# Mutating a nanobody against an X-element nucleic-acid-binding protein

The target is the nucleic-acid-binding protein from transposon X-element of Eumeta variegata.

Target sequence: MGVAVDRMRKARGQKVVLSCSSVEDAKKIEERLKIRGADLKVAKPEMRLPTVIIRDVLRVNSDEDIVRSLRTQNRHLSEGLDWDKVRARVCYRRRARNDLECHPVLEVSPELYHRLIKAGFVYVGLQRRPVWDQSPLVQCSRCLGYGHGKRYCKEVSERCAHCGGEHTGITCRARKDGEPPKCVNCTKAGCEDTAHGAFSSECGVRAKWDDMARSKVAYC

Starting nanobody, numbered sequentially along the chain: QVQLVESGGGLVQAGDSLRLSCAASGRTSSLSYMGWFRQAPGKERERVASINLGDGSTDYADSVKGRFTISRDNAKRTLYLQMNTLKPEDTAVYYCAAVSFDLTYYWGQGTQVTVSS

The two are predicted to dock like this:
Amino acid sequence: MGVAVDRMRKARGQKVVLSCSSVEDAKKIEERLKIRGADLKVAKPEMRLPTVIIRDVLRVNSDEDIVRSLRTQNRHLSEGLDWDKVRARVCYRRRARNDLECHPVLEVSPELYHRLIKAGFVYVGLQRRPVWDQSPLVQCSRCLGYGHGKRYCKEVSERCAHCGGEHTGITCRARKDGEPPKCVNCTKAGCEDTAHGAFSSECGVRAKWDDMARSKVAYC
Amino acid sequence: QVQLVESGGGLVQAGDSLRLSCAASGRTSSLSYMGWFRQAPGKERERVASINLGDGSTDYADSVKGRFTISRDNAKRTLYLQMNTLKPEDTAVYYCAAVSFDLTYYWGQGTQVTVSS
Repeated sequence: MGVAVDRMRKARGQKVVLSCSSVEDAKKIEERLKIRGADLKVAKPEMRLPTVIIRDVLRVNSDEDIVRSLRTQNRHLSEGLDWDKVRARVCYRRRARNDLECHPVLEVSPELYHRLIKAGFVYVGLQRRPVWDQSPLVQCSRCLGYGHGKRYCKEVSERCAHCGGEHTGITCRARKDGEPPKCVNCTKAGCEDTAHGAFSSECGVRAKWDDMARSKVAYC
Repeated sequence: QVQLVESGGGLVQAGDSLRLSCAASGRTSSLSYMGWFRQAPGKERERVASINLGDGSTDYADSVKGRFTISRDNAKRTLYLQMNTLKPEDTAVYYCAAVSFDLTYYWGQGTQVTVSS
């Protein structure tokens, strides 16, 4: 009996993650692996909740205020939801250009996620603000690599986002001289296209890591 | 440091118009947003309209779009809510609210609007 595997990828710790188009196919694979792989451990991966970002929210709004606003000020999102079962939590806040504002990132249940993305905005207190999808991908601000934050980075030196050198971007001679950027991650991976900054949305290595991070998120 | 006083509420018939006023006093130069909320009996307080005092942009709840207009008179330090084509479901206590850049919300005491059919 054949079982369809939509995607297979290598993961940490000599693990392989399999993706299937249906729950039934995933169960069939799990059962066959348990029978044939006596020394293999088979487990369902942990799934994260999706995240969104709300742009330019006044910092006067506490985390509780923001979550309450989703429920009480946004009937286009909240009508028909079972709020006893829906999760919504502010995870962290990104810095905004205006010091009195911030960009809250929220972890939300899948149904609320899709409503937020479809609407594209939310009301928070006296504001109406854009809401966007937030990638679950973590890029380290020290080494510029993926899968960990600066707090957990094992590298001692900062890497320049422009040239990949072991210096800060402020002191980067290549950037000051107007030389094109060179992505440290694409250079390490041996990619042909390295002529972009390490934070560039056009980075192929970033796109691969983003796909992997999203595969761990329960968008449904 | 900021006081908000609403006026202009009352009893009106469906289809009528009413204009609410909110007089602001104190350190009003620190305000970033002002707006109107309302609370009907047995319901949670909901936003009706808001204005960004920096760029003048306005926003309205879907239930009042096209019927209500928020405006301000900076010289008189007064916020207005023009309510046209009133419906019984607009019956509520209306509150003026303001937010300052120093992270403080200010609220008025509220003014009752009752719309009879």

All structures and outcomes here are computed predictions, and none has been checked by experiment.

## Round 1: G54S

Does G54S undermine what the starting design already does well? No, predicted binding keeps pace. Neither glycine nor serine at this CDR2 position makes lasting contact with the target. The starting design remains the parent sequence, on which the next mutation is made.

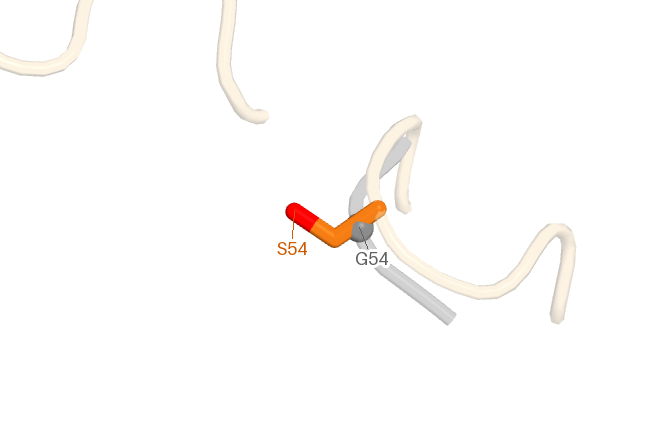
G54S, with the old side chain gray and the new one orange; target residues, blue in close-ups, are too distant to appear. Throughout, dashed lines are the polar contacts of just the one model drawn; some don't hold up in repeat predictions, and the text doesn't count them.

## Round 2: D59F

Does D59F impair binding? Yes, modelled binding is impaired, and the mutation is dropped. In CDR2, D59 rests against target R128 and forms a salt bridge with it. The phenylalanine variant cannot be placed reliably on the target, which suggests that a bulky, uncharged ring is a poor substitute beside this arginine.

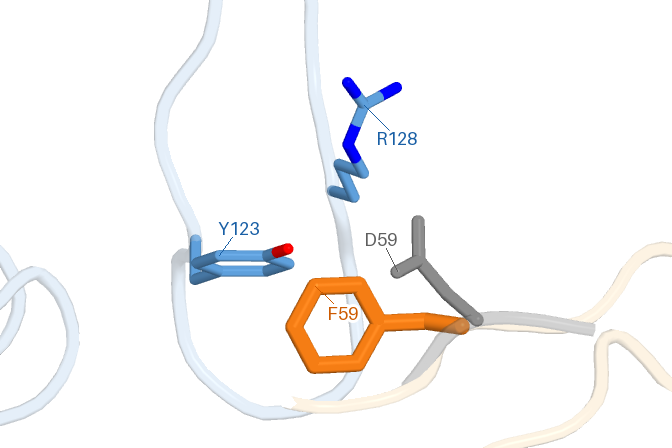
D59F overlaid on the parent's pose, with target Y123 and R128.

## Round 3: Y105W

Briefly: Y105W and binding? It is predicted to improve, and the variant becomes the parent sequence. In CDR3, Y105 lies against target V60 and L126 and hydrogen-bonds to the L126 backbone. Tryptophan gives up that bond but covers target G125 as well, so its broader ring probably suits this nonpolar patch. Elsewhere, binder Y33 gains a hydrogen bond to target R129, and binder R47 gains one to target Q73.

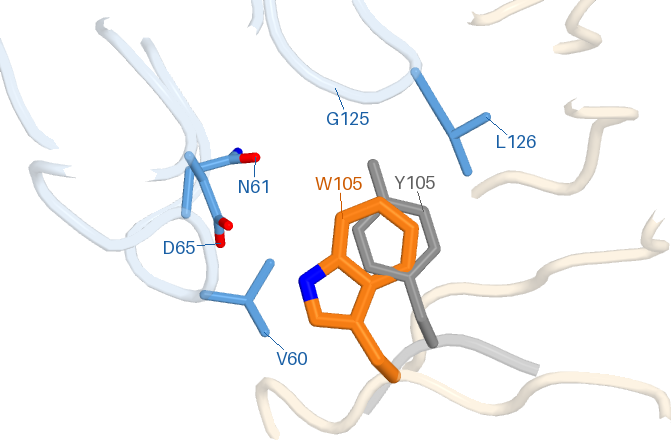
Y105W with target V60, N61, D65, G125 and L126.

## Round 4: Y33F/L103D

Does Y33F/L103D undermine the parent sequence? Yes, predicted binding is far worse, with no dependable pose. Y33 in CDR1 touches target L58, L126 and Q127, and phenylalanine lacks the hydroxyl to hydrogen-bond with target R129. L103 in CDR3 meets target R59, V60 and L100, where aspartate would bring charge into largely greasy surroundings. Either change could be responsible, and neither is kept.

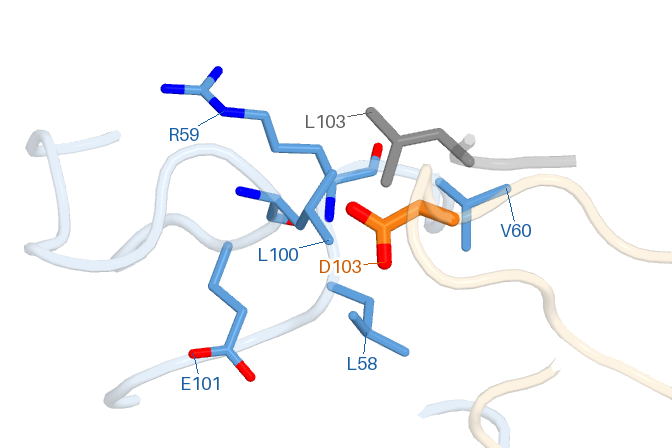
L103D overlaid on the parent's pose, with target L58, R59, V60, L100 and E101.

## Round 5: W105S

Does W105S weaken the nanobody's hold on the target? Yes, severely in the prediction, so W105 stays. Serine is small and polar, and probably cannot replace the ring that covers target V60, G125 and L126. No convincing bound arrangement emerges.

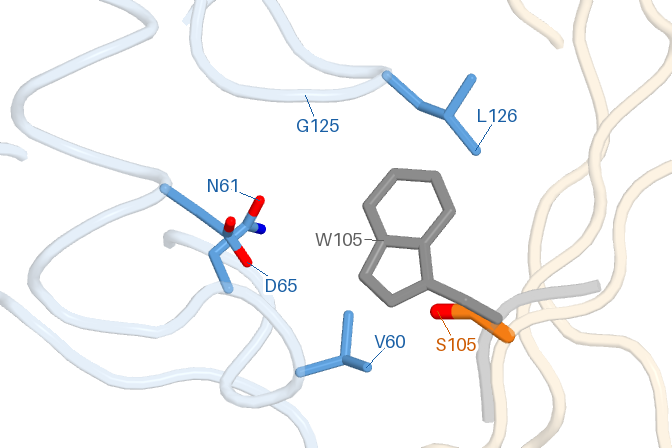
W105S with target V60, N61, D65, G125 and L126.

## Round 6: D59F

What does D59F do to binding with W105 present? It greatly impairs computed binding and is dropped again. In this parent sequence, binder D59 leans on target Y123 and R128 without a salt bridge, yet phenylalanine still leaves the pose uncertain. Loss of that bridge therefore cannot explain both rounds; the site may prefer a small, polar side chain.

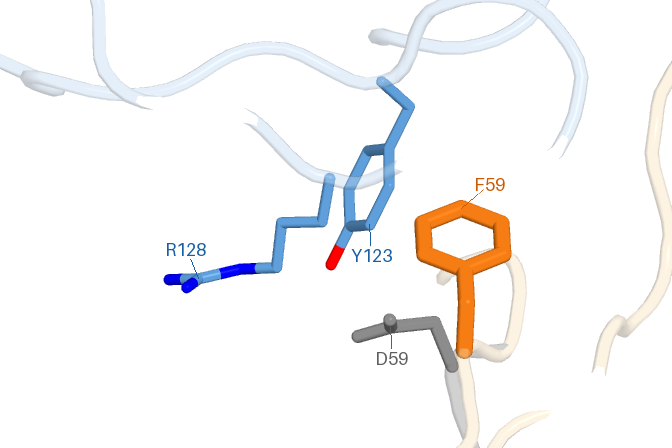
D59F superimposed on the parent's pose, beside target Y123 and R128.

## Round 7: S32Y

Does S32Y undercut what the parent sequence does well? No, it builds on it with a large predicted gain, and is carried forward. S32 in CDR1 has no stable contact, whereas tyrosine reaches target L58 and L100 and hydrogen-bonds to target N98. The longer aromatic side chain appears to extend the interface over leucines that serine cannot reach.

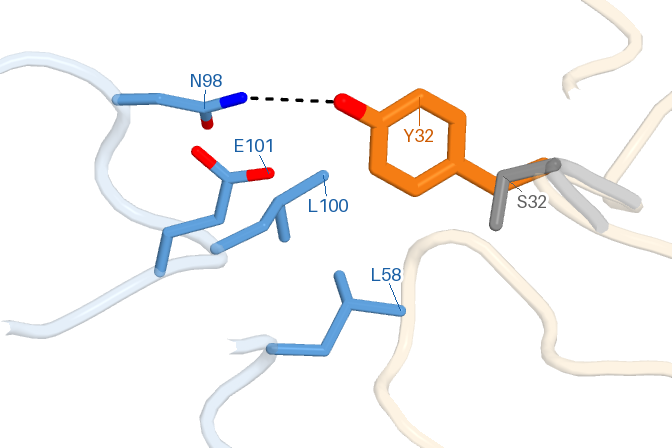
S32Y with target L58, N98, L100 and E101.

## Round 8: G54S/V99I

Does G54S/V99I impair binding? No, it improves modelled binding, and both mutations join the parent sequence. In CDR3, V99 touches only target V60, while the slightly larger isoleucine also reaches target L58 and L126. Binder W105 picks up contact with target G125 again, and binder Y32 loses its hydrogen bond to target N98.

S54 still makes no lasting contact and was neutral alone, so better filling by I99 is the likelier cause, although V99I is not tried by itself.

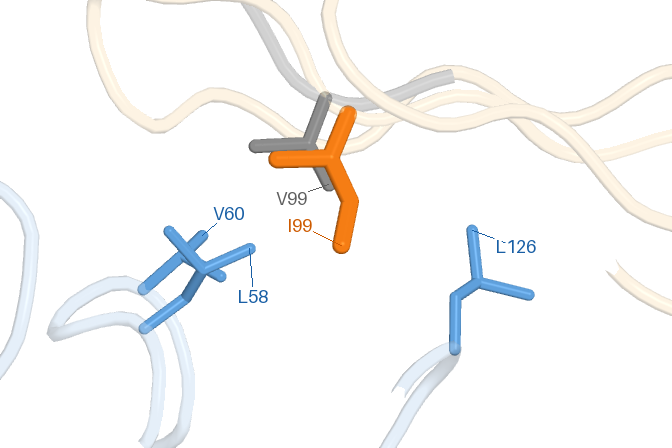
V99I with target L58, V60 and L126.

## Round 9: M34Q/W105Y

In short, how does M34Q/W105Y affect binding? It is expected to impair it, and neither mutation is kept. Position 34 in CDR1 only grazes target L126, as methionine or as glutamine. Y105 retains target V60 but loses G125 and L126, and binder R47 parts from target Q73. Binder F37 gains contact with target G125 and binder Y32 regains its bond to target N98, apparently without compensating. The contacts point toward position 105, though this pair cannot establish that.

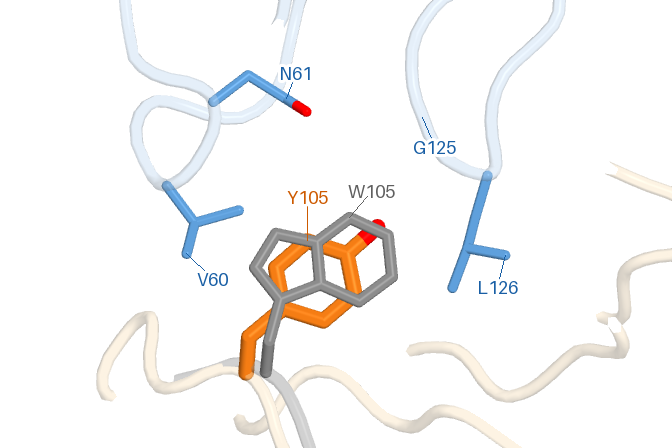
W105Y with target V60, N61, G125 and L126.

## Round 10: F101I/W105Y

Does F101I/W105Y undermine the parent sequence? Yes, predicted binding falls, and the pair is set aside. Binder position 101 in CDR3 touches target L100 with either side chain, while Y105 again holds only target V60. Binder I99 loses target L58 and binder R47 loses target Q73, although the bond from Y32 to target N98 returns. The share due to F101I is unclear.

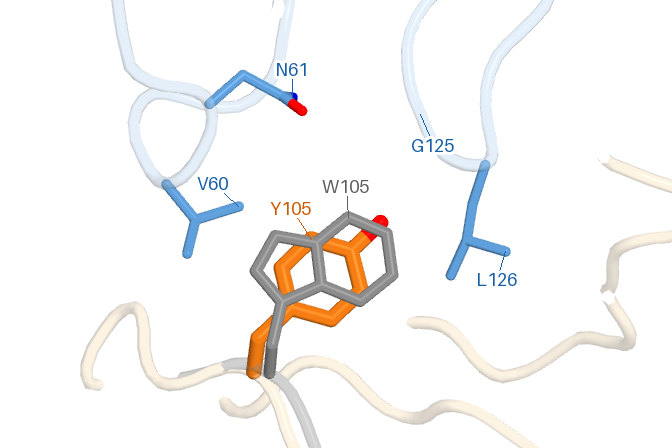
W105Y beside target V60, N61, G125 and L126.

## Round 11: W105Y

Does W105Y alone impair binding? Yes, computed binding is weaker, so tryptophan stays. Tyrosine keeps target V60 but gives up G125 and L126. Once more, binder R47 loses target Q73 and binder Y32 recovers its bond to target N98. This mutation could by itself account for the two preceding declines, and it supports the inference that the patch needs the wider ring.

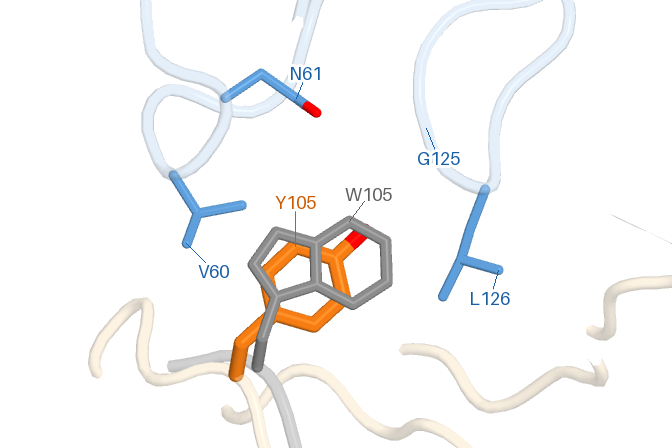
W105Y near target V60, N61, G125 and L126.

## Round 12: G35W

Briefly: G35W and binding? The prediction is a steep loss, and glycine is retained. G35 in CDR1 just brushes target L126, and the tryptophan variant has no trustworthy pose. Light contact need not mean spare room: several binder side chains already surround L126, and a large ring here probably crowds them or the target.

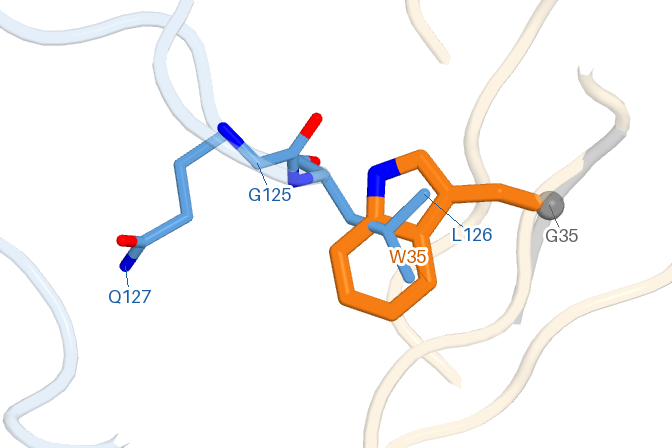
G35W overlaid on the parent's pose, with target G125, L126 and Q127.

## Round 13: I99V/L103V

Does I99V/L103V erode what the parent sequence achieves? Yes, modelled binding declines, and both mutations are discarded. V99 loses target L58 and L126, keeping V60, while V103 loses target L100, keeping R59 and V60. Binder W105 and R47 lose target G125 and Q73 respectively, and binder Y32 regains its bond to target N98. Both valines are hydrophobic, so the likely problem is shorter reach, though their effects are not separated.

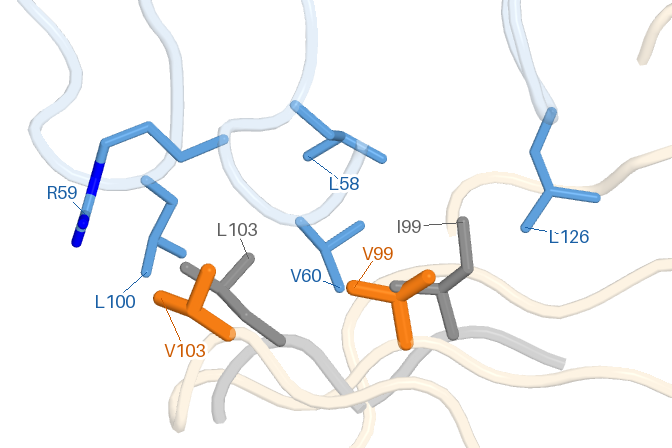
I99V and L103V with target L58, R59, V60, L100 and L126.

## Round 14: Y32N/I99M

Does Y32N/I99M impair binding? Yes, predicted binding drops sharply, with no reliable placement, and the parent sequence stands. Asparagine removes the ring that lies on target L58 and L100. Methionine puts a flexible chain where branched isoleucine fits against target L58, V60 and L126. Losing the ring plausibly matters, given the effect of S32Y, but either mutation may contribute.

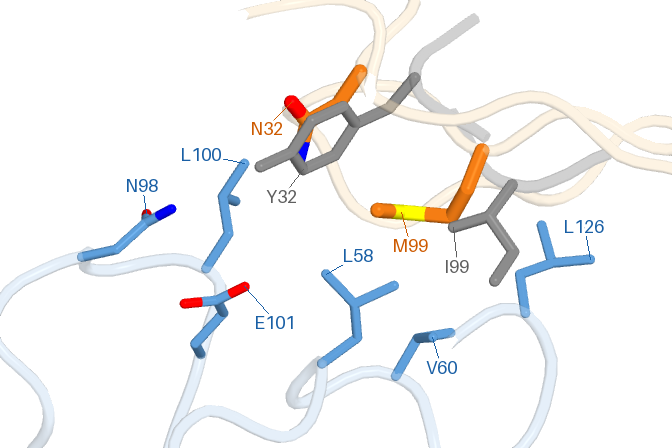
Y32N and I99M with target L58, V60, N98, L100, E101 and L126.

## Round 15: M34Q

What does M34Q alone do to binding? It has essentially no predicted effect and is not adopted. Glutamine, like methionine, only skims target L126. This tolerance strengthens the case that W105Y causes the decline in round 9.

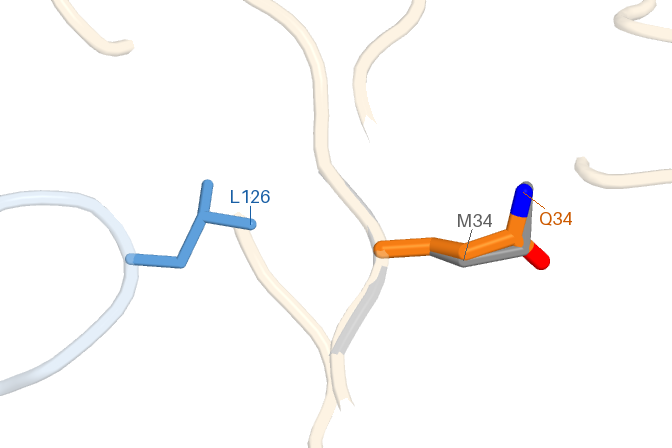
M34Q with target L126.

## Round 16: L103S/W105N

Does L103S/W105N undermine the parent sequence? Yes, binding is computed to be far worse, with no credible pose, and the pair is rejected. Binder L103 covers target R59, V60 and L100, and binder W105 covers target V60, G125 and L126. Smaller polar side chains at both positions probably strip away much of the hydrophobic contact made by CDR3.

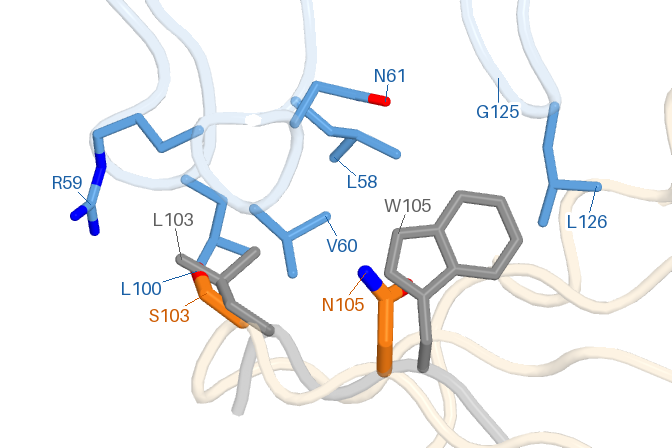
L103S and W105N with target L58, R59, V60, N61, L100, G125 and L126.

## The design with S32Y/G54S/V99I/Y105W

The best design overall carries S32Y/G54S/V99I/Y105W. It is predicted to bind far better than the starting nanobody, with moderate confidence in the modelled interface.

Its sequence: QVQLVESGGGLVQAGDSLRLSCAASGRTSSLYYMGWFRQAPGKERERVASINLSDGSTDYADSVKGRFTISRDNAKRTLYLQMNTLKPEDTAVYYCAAISFDLTWYWGQGTQVTVSS

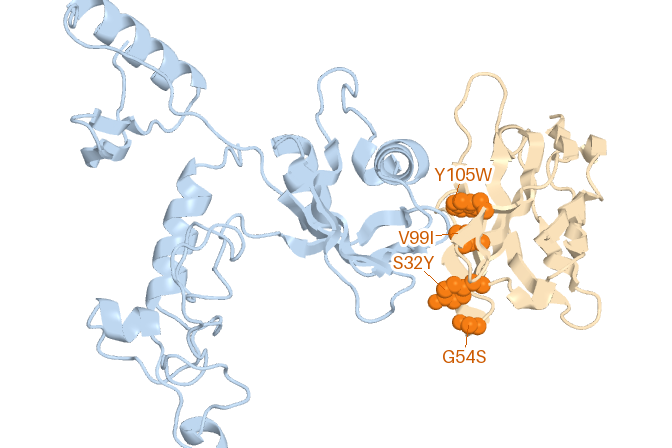
The whole final complex, with the target pale blue, the binder pale orange and the side chains that differ from the start as orange spheres.

## What this target wants from a binder

The predictions favor broad hydrophobic coverage of target L58, V60, L100, G125 and L126. The clearest evidence is for tyrosine at binder position 32 and tryptophan at 105, followed by isoleucine at 99. The ring of Y32 seems to matter more than its hydrogen bond, which the best design lacks. Binder Y33, F101 and L103 complete this surface, although they are only mutated alongside other positions.

Around that core, the predictions favor aspartate over phenylalanine at binder position 59, next to target Y123 and R128. Other modelled contacts come from positions that are never varied. Framework E44 and E46 form salt bridges with target R71 and R75 respectively, and binder F37, R47 and S50 gather around target L126, with S50 hydrogen-bonding to its backbone.

Binder positions 34 and 54 tolerate the mutations tried. The predictions argue against bulky rings at 35 or 59, against shrinking W105, and against combinations that make the side chains at 32, 99 and 103 shorter or more polar.